The target is bacterial phosphopantetheine adenylyltransferase.

Target sequence: MGKVAIYPGAFDPLTYGHIDIVERALEIFDKVILAIAHDAEKKSLFTMEERVEMAKLIFKDNPHLIVDSFKGLLVTYVEKTNAKVLLRGLRATSDFEYEFHMASMNRSLSTHLDTLFMMTSKDYFFVSSRTIKQVAKLGGTVEGLVPDLVARRLKAKFKLPVSKKRLIGWED

Starting binder sequence: EDDDFVLKVISKDPEIQRKADEVLKRFRREYDENRSEISLVKFIKRFLEYLSRHFDNFAVRFRWD

In silico complex, binder last:
Amino acid sequence: MGKVAIYPGAFDPLTYGHIDIVERALEIFDKVILAIAHDAEKKSLFTMEERVEMAKLIFKDNPHLIVDSFKGLLVTYVEKTNAKVLLRGLRATSDFEYEFHMASMNRSLSTHLDTLFMMTSKDYFFVSSRTIKQVAKLGGTVEGLVPDLVARRLKAKFKLPVSKKRLIGWED
Amino acid sequence: EDDDFVLKVISKDPEIQRKADEVLKRFRREYDENRSEISLVKFIKRFLEYLSRHFDNFAVRFRWD
């Protein structure tokens, strides 16, 4: 059996920062499972179905990247797979303390799970799904930070007035 | 009192691998000698900060033993 890693997240939406981590992980692992989490308590911009569809289209030519989704506890999902490694991306070292505590929590629920931390490349350290959504909502360009498919889907979600000026809420 | 853990650097560049392993050995020794003053999470964070300033294209594997 080859080495398999699970890369969990909301991916709302997927960015070139996420893709960079997948591509580097595939240099180490035979397969990566992009595991899209259902989060009924959070208001994601895209539905789980939309996020899965975009990921499948983006990775359609890569048979080593598997798109999957799950509900409930991550450790329960991981136990159903042959994966022994949980992949976490860090945009900055300031993210590490939170991710370390999450890794410790996951270990307390599963005794054989490794965590692999990967730093986002210098080209994408500033790219997050939240920032991308904020820029797109205000009518800013996100091309070069997300795949063109994702940029088009963001524009559709945030239909803009004919005039893009004054998209920020102004009080008279 | 002694928490066992695995911490490793992974890089496909052999020179980065060698240099990062030397850095890890130094950081690990300092942590082991100063456990009462340095928490595990802060030790690893400082290590990541150093690696990020000096190297590209690495990953850090962590597991409790």

The structures and binding effects described here come from computed predictions, not from measurements.

## Mutant 1

Problem: Does V41H/V60F give the target a stronger partner than the starting binder?

Solution: No, the prediction is a weaker one. In the binder's second helix, His41 keeps valine's contacts with target Phe96, Glu97 and Phe100 and adds a hydrogen bond to Glu97. In its second strand, Phe60 adds packing against target Leu90, Phe96 and Phe117. Binder Ile44 and Lys45 each lose some packing, however, so the larger side chains may disturb the helix's fit.

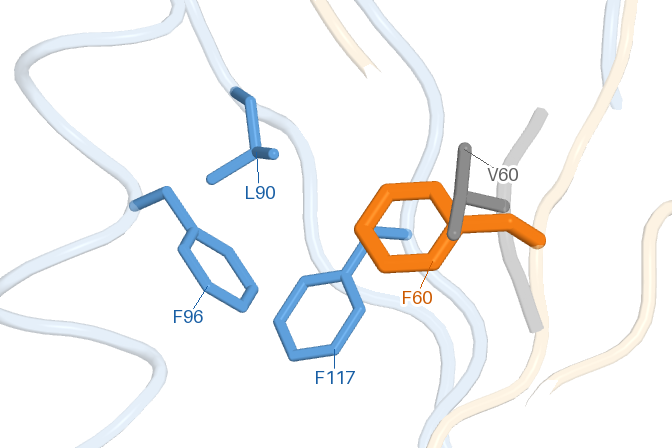
V60F, with the old side chain gray, the new one orange, and target Leu90, Phe96 and Phe117 blue. Only one of the repeated predictions is pictured each time, with dashes for its possible hydrogen bonds; only those that persist from model to model count as bonds in the text.

## Mutant 2

Problem: What's the binding verdict on D56T/F62M?

Solution: Unfavorable, with much weaker predicted binding. Binder loop position 56 makes no lasting target contact either way. On the strand, Met62 still meets target Phe100 and Phe117 and also reaches Phe96, but binder Lys45 loses its salt bridge to target Glu97. These changes do not readily explain so large a drop.

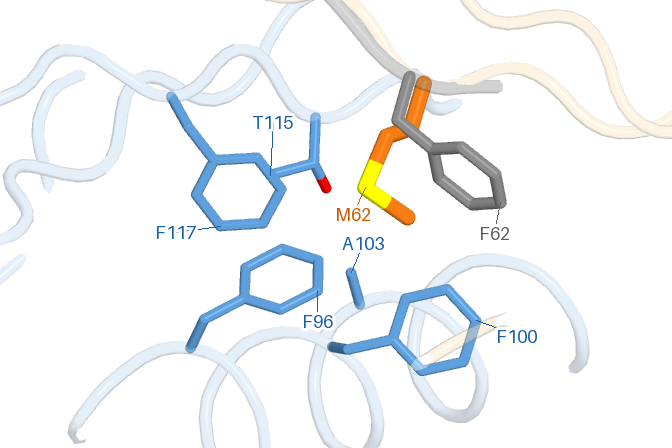
F62M near target Phe96, Phe100 and Phe117.

## Mutant 3

Problem: Would R61Y/F62W outcompete the running best for the target?

Solution: No, it is predicted to lose badly. In the starting strand, Arg61 forms a salt bridge with target Asp114, and Phe62 rests against target Phe100 and Phe117. The mutant cannot be placed reliably. Tryptophan may be too bulky here, though neither swap is tested alone.

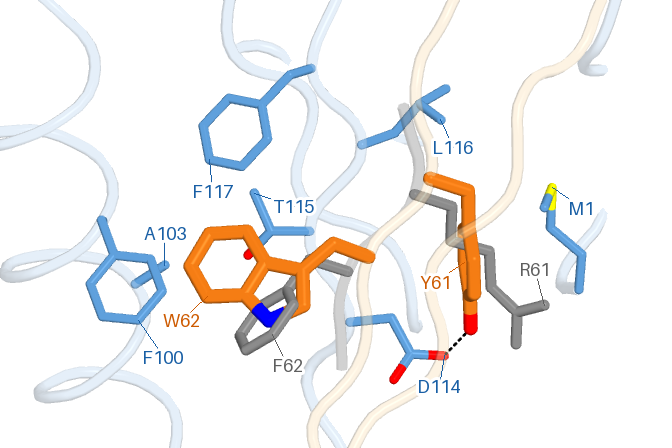
R61Y/F62W beside target Phe100, Asp114 and Phe117.

## Mutant 4

Problem: If we make V41A/R61H, do we lose affinity?

Solution: Yes, predicted affinity falls. Binder Ala41 still touches target Phe100 but no longer reaches Phe96 or Glu97. Binder His61 replaces the salt bridge to target Asp114 with a hydrogen bond. Thinner packing, the lost charge pair or both could be responsible.

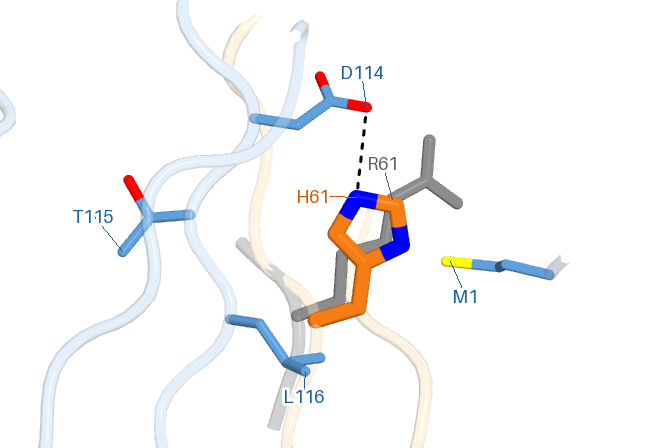
R61H with target Asp114 and Leu116.

## Mutant 5

Problem: Does K45R/L48I/F62R strengthen binding to the target?

Solution: No, modelled binding gets far weaker, and no dependable bound structure emerges. Before the swaps, the binder's helix pairs Lys45 with target Glu97 and sets Leu48 against target Phe96. Both changes there are conservative, so suspicion falls on Arg62, which would put a charge beside target Phe100 and Phe117.

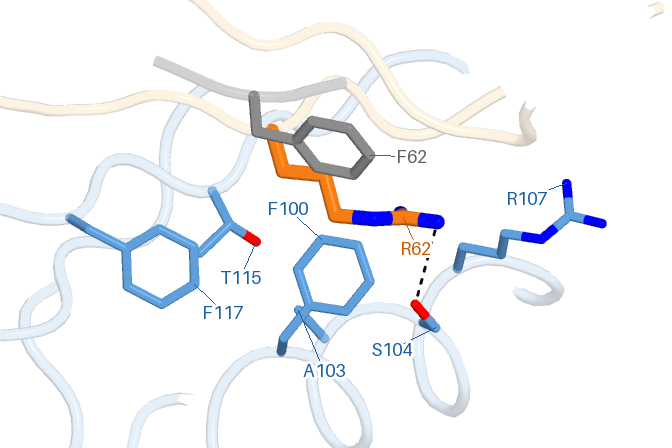
F62R near target Phe100, Arg107 and Phe117.

## Mutant 6

Problem: Is K45R/R63N a stronger partner for the target than the running best?

Solution: No, it is expected to be a weaker one. Binder Arg45 keeps the salt bridge to target Glu97 but lacks lysine's packing against it. On the strand, Asn63 offers target Asp114 a hydrogen bond in place of arginine's packing and salt bridge. A looser hold on these acidic residues may account for the decline.

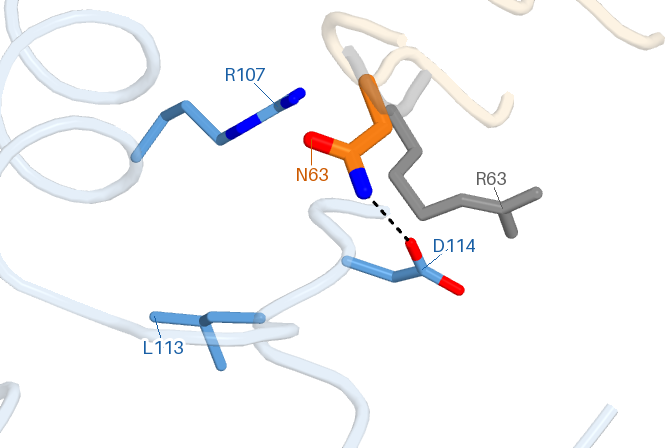
R63N beside target Arg107 and Asp114.

## Mutant 7

Problem: What's the verdict on binding for L48V/F62Y?

Solution: Strongly unfavorable, as computed binding is far weaker. The mutant's position on the target is uncertain, so only the old contacts offer clues. Valine shortens the binder side chain that meets target Phe96, while tyrosine brings a hydroxyl toward target Phe100 and Phe117. Either may suit this nonpolar surface poorly.

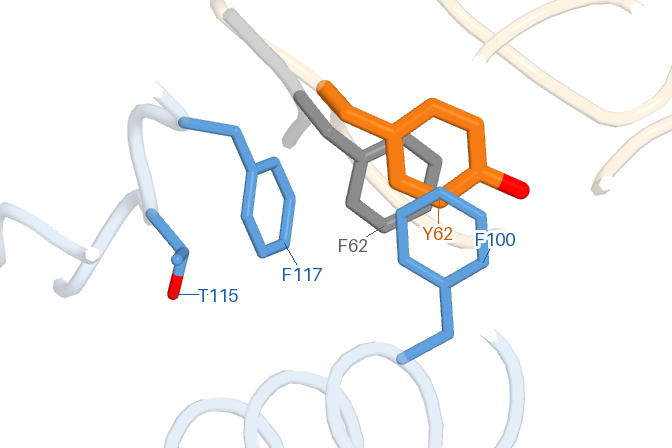
F62Y with target Phe100, Thr115 and Phe117.

## Mutant 8

Problem: Would the N57E/F58W mutant outcompete the running best?

Solution: Yes, the prediction is that it would, and it becomes the running best. In the binder's loop, Asn57 only grazes target Arg24, whereas the negatively charged Glu57 forms a salt bridge with it.

On the strand, Phe58 packs only against target Met119. The broader Trp58 also covers target Leu90 and Phe117, and hydrogen bonds involving backbone appear with target Arg24 and Met119. Both swaps plausibly help, although binder Arg61 loses contact with target Leu116.

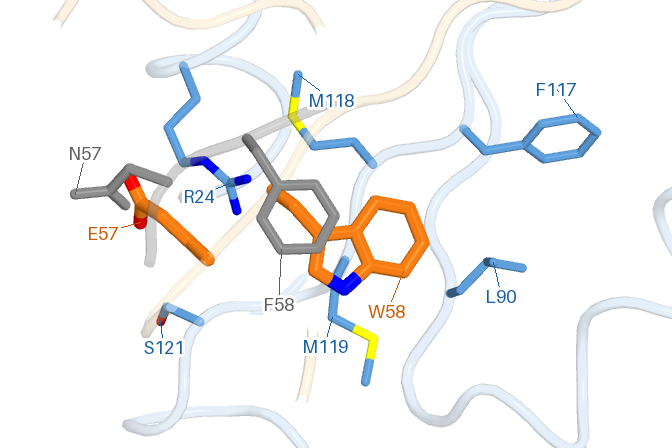
N57E/F58W among target Arg24, Leu90, Phe117 and Met119.

## Mutant 9

Problem: Does making E57P/R61K/R63P cost affinity?

Solution: Yes, predicted affinity falls sharply, with no trustworthy binding geometry. The prolines remove the binder side chains that form salt bridges with target Arg24 and Asp114, while Lys61 keeps a positive charge. Proline also restricts the backbone and lacks an amide hydrogen, so Pro63 may distort the binder's strand.

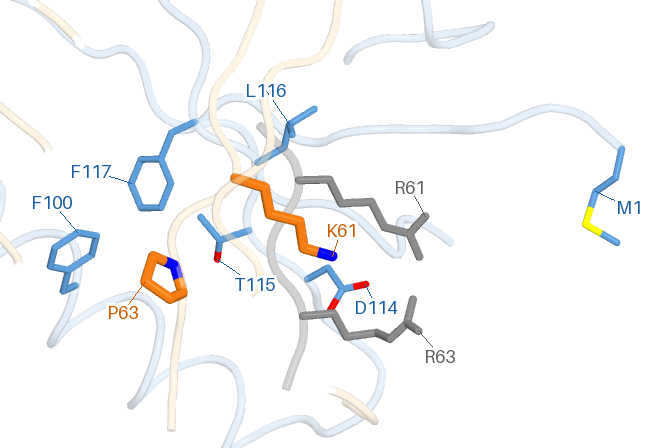
R61K/R63P near target Asp114, Thr115 and Leu116.

## Mutant 10

Problem: Does I44A/D56N tighten the binder's hold on the target?

Solution: No, the modelled hold is much weaker, and the new contacts cannot be read reliably. In the running best, Ile44 lies against target Phe96 and Phe100, and Asp56 now forms a salt bridge with target Lys122. Alanine removes nonpolar bulk and asparagine removes the charge, so either could matter.

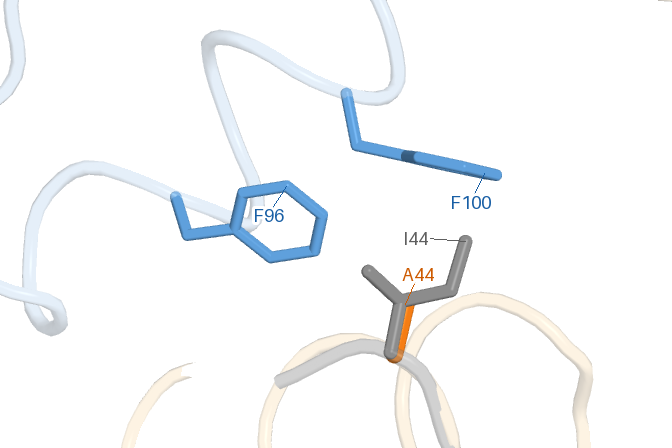
I44A beside target Phe96 and Phe100.

## Mutant 11

Problem: Could L48K/W58M/R61G give the target a stronger partner?

Solution: No, a far weaker one is predicted, without a settled placement. Binder Lys48 puts a charge where leucine meets target Phe96, Met58 gives up the ring covering target Leu90, Phe117 and Met119, and Gly61 has no side chain for target Asp114. All are plausible liabilities, and their effects cannot be separated.

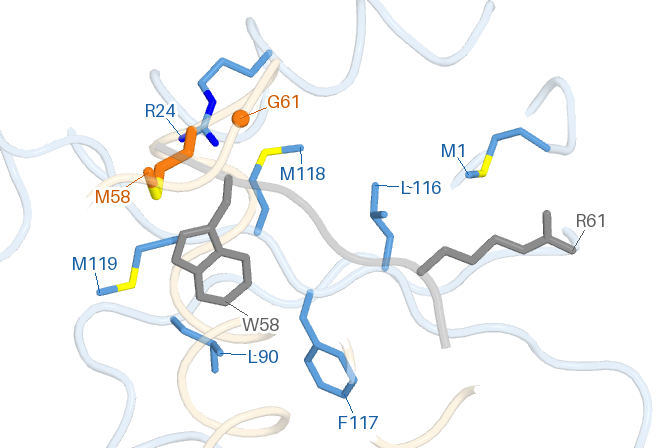
W58M/R61G laid onto the earlier design's pose, with target Leu90, Phe117 and Met119.

## Mutant 12

Problem: What's the binding verdict on L40N/V41I/R63A?

Solution: Unfavorable, with weaker binding expected. On the binder's helix, Leu40 packs against target Phe100, which the polar Asn40 hardly reaches, while Ile41 keeps valine's contacts. Binder Ala63 still touches target Asp114 but cannot form a salt bridge. The swaps at 40 and 63 therefore seem the likelier causes.

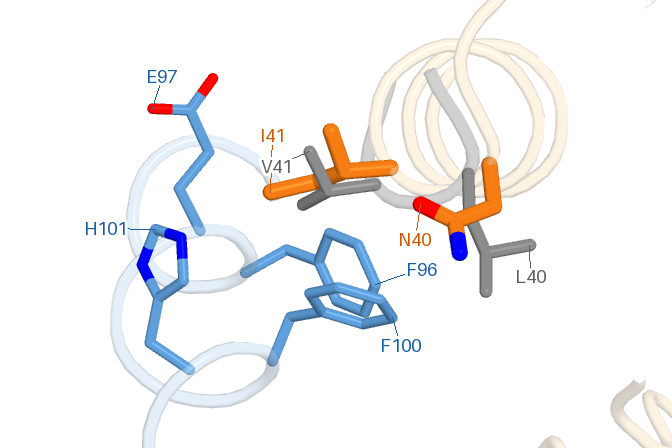
L40N/V41I with target Phe96, Glu97 and Phe100.

## Mutant 13

Problem: Would V41K/L48N beat the running best in competition for the target?

Solution: No, it is expected to lose by a wide margin, and its bound arrangement is unresolved. Binder Val41 and Leu48 both touch target Phe96 beforehand. Charged and polar replacements probably make poorer neighbors for that aromatic ring.

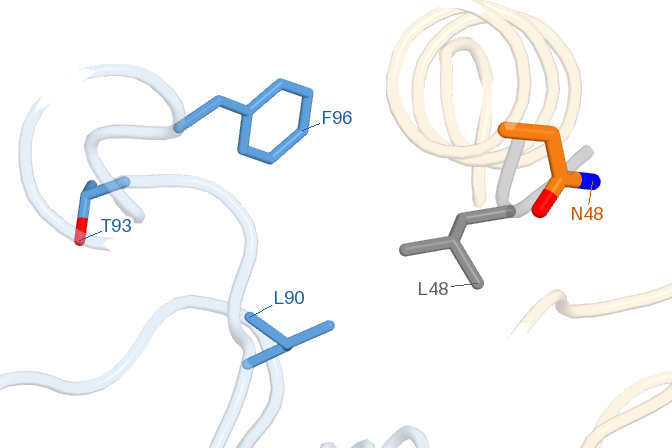
L48N near target Leu90, Thr93 and Phe96.

## Mutant 14

Problem: If we make V41M/R61Y/F62L, do we lose affinity?

Solution: No, we gain predicted affinity, and all three swaps join the running best. Binder Met41 touches target Glu97 and Phe100 but leaves Phe96, which binder Lys45 now contacts. Binder Tyr61 packs against target Asp114 and hydrogen-bonds to it, while Leu62 preserves phenylalanine's packing and its backbone bond to target Thr115.

The salt bridges from binder positions 61 and 63 disappear, so they seem dispensable here. No swap earns sole credit, but since mutant 3 also carries R61Y, tryptophan looks the likelier problem there.

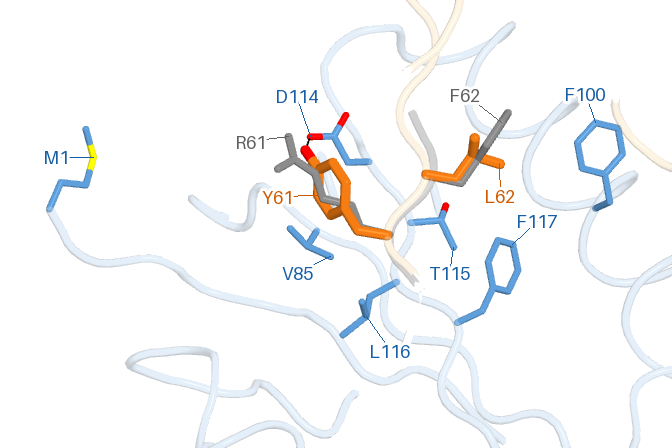
R61Y/F62L beside target Phe100, Asp114 and Phe117.

## Mutant 15

Problem: Does K45L/V60E strengthen binding?

Solution: No, computed binding gets much weaker, and the complex has no convincing geometry. Leucine cannot replace the salt bridge from binder Lys45 to target Glu97. Binder Val60 pairs with target Phe117 through its backbone, and glutamate there may push a charge into nonpolar surroundings.

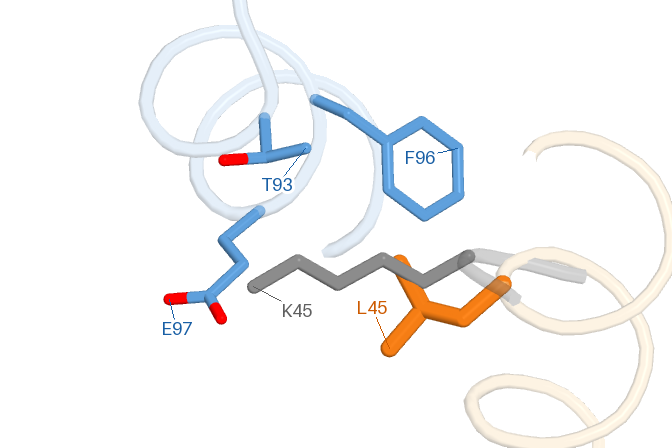
K45L with target Thr93, Phe96 and Glu97.

## Mutant 16

Problem: Does the target find a stronger partner in S39T/W58Y/V60I?

Solution: No, a weaker one, by prediction. Binder loop position 39 has no persistent target contact before or after. Binder Tyr58 retains the backbone hydrogen bonds and packing with target Met119, but loses target Leu90, Phe117 and Met118. Binder Ile60 gains packing on target Phe117, while the helix loses some aromatic contacts. The smaller ring at 58 is a plausible cause.

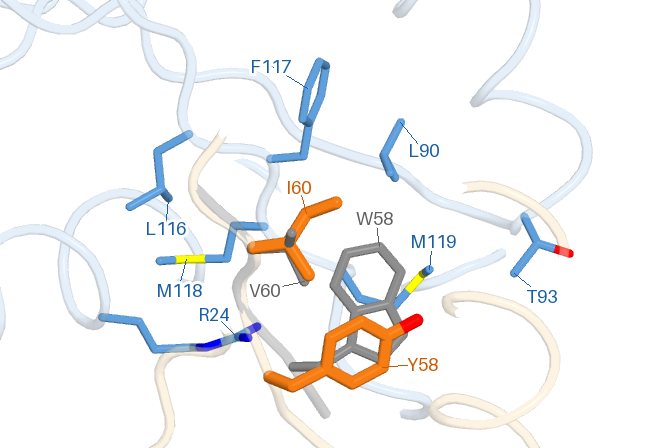
W58Y/V60I among target Leu90, Phe117 and Met119.

## Mutant 17

Problem: What's the verdict on binding for Y61M/L62Y?

Solution: Unfavorable, as modelled binding weakens. Binder Met61 gives up the hydrogen bond to target Asp114 and adds packing with Val85 and Leu116. Binder Tyr62 keeps leucine's contacts, and Arg63 regains its salt bridge, but Ile44 and Asp56 lose some packing. The contacts are inconclusive, though Tyr62 also features in the decline of mutant 7.

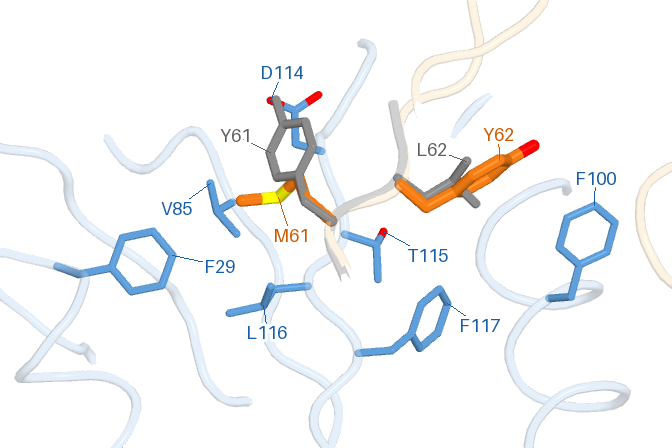
Y61M/L62Y near target Val85, Phe100, Asp114 and Phe117.

## Mutant 18

Problem: Would L48V/A59F/W64Q outcompete the running best?

Solution: No, it is predicted to lose heavily. Binder Val48 still meets target Phe96. Binder Phe59 extends beyond target Met118 to Arg24, Ala25, Ile28 and Leu116, but neighboring Trp58 loses its hold on target Arg24 and Leu90. At the strand's end, Gln64 makes hydrogen bonds but sheds tryptophan's packing with target Ala103 and Arg107, and binder Arg63 approaches the like-charged Arg107. Crowding, lost packing and repulsion may all contribute.

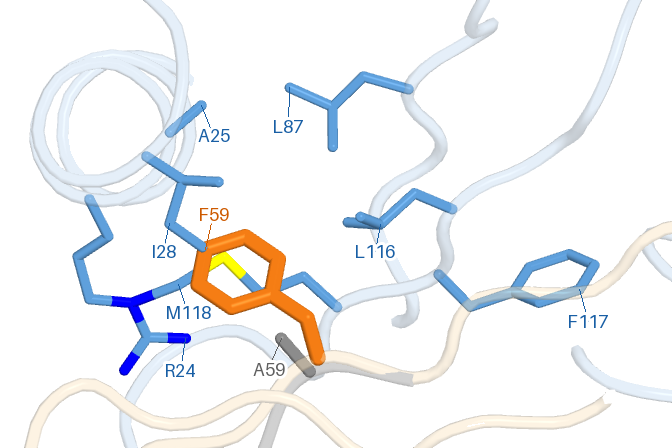
A59F with target Arg24, Ile28, Leu116 and Met118.

## Mutant 19

Problem: Do we give up affinity by making K12R/L48I?

Solution: No, predicted affinity rises, and both swaps are carried forward. In a binder loop, Arg12 keeps lysine's salt bridge to target Glu27, although it sits near the positive target Arg24. Binder Ile48 keeps target Phe96 and adds Thr93, so its different branching may fit better despite some packing lost elsewhere. Neither swap is isolated, but the result suggests that L48I is not the main trouble in mutant 5.

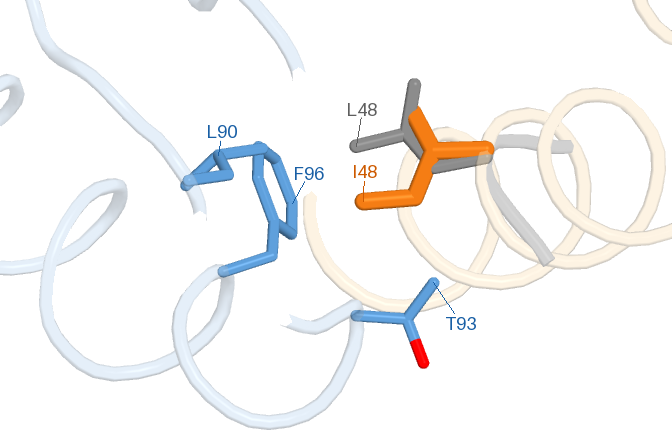
L48I beside target Leu90, Thr93 and Phe96.

## What the target wants

The best design overall carries K12R/V41M/L48I/N57E/F58W/R61Y/F62L. It is predicted to bind far better than the starting binder, with a confidently modelled interface.

Final binder sequence: EDDDFVLKVISRDPEIQRKADEVLKRFRREYDENRSEISLMKFIKRFIEYLSRHFDEWAVYLRWD

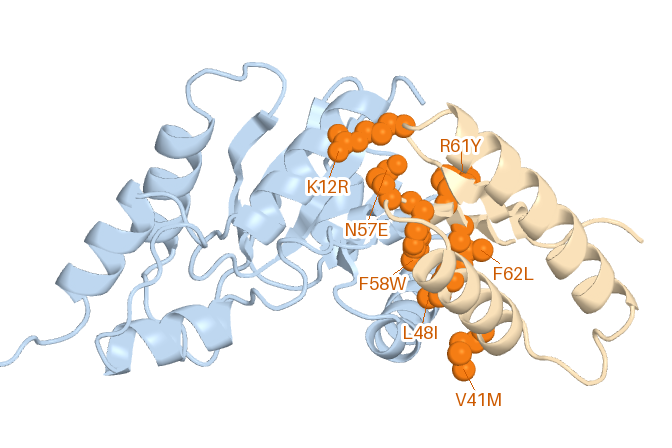
The final complex, with the target pale blue, the binder pale orange and side chains that differ from the start as orange spheres.

The predictions favor a binder strand whose backbone at 58, 60 and 62 pairs with target Met119, Phe117 and Thr115. Along it, they prefer broad tryptophans at 58 and 64, small nonpolar residues at 59 and 60, and leucine or phenylalanine at 62. Beside the strand, nonpolar helix positions 40, 41, 44 and 48 cover target Phe96 and Phe100.

Around this core, the favored design pairs binder Arg12, Lys45, Asp56 and Glu57 with the oppositely charged target Glu27, Glu97, Lys122 and Arg24, respectively. Binder Tyr61 supplies a hydrogen bond to target Asp114.

The predictions disfavor mutants that shrink the helix's nonpolar side chains or make them polar, put proline or glycine in the strand, or place methionine, tryptophan, tyrosine or arginine at binder position 62. Because every mutant combines swaps, these preferences remain inferences.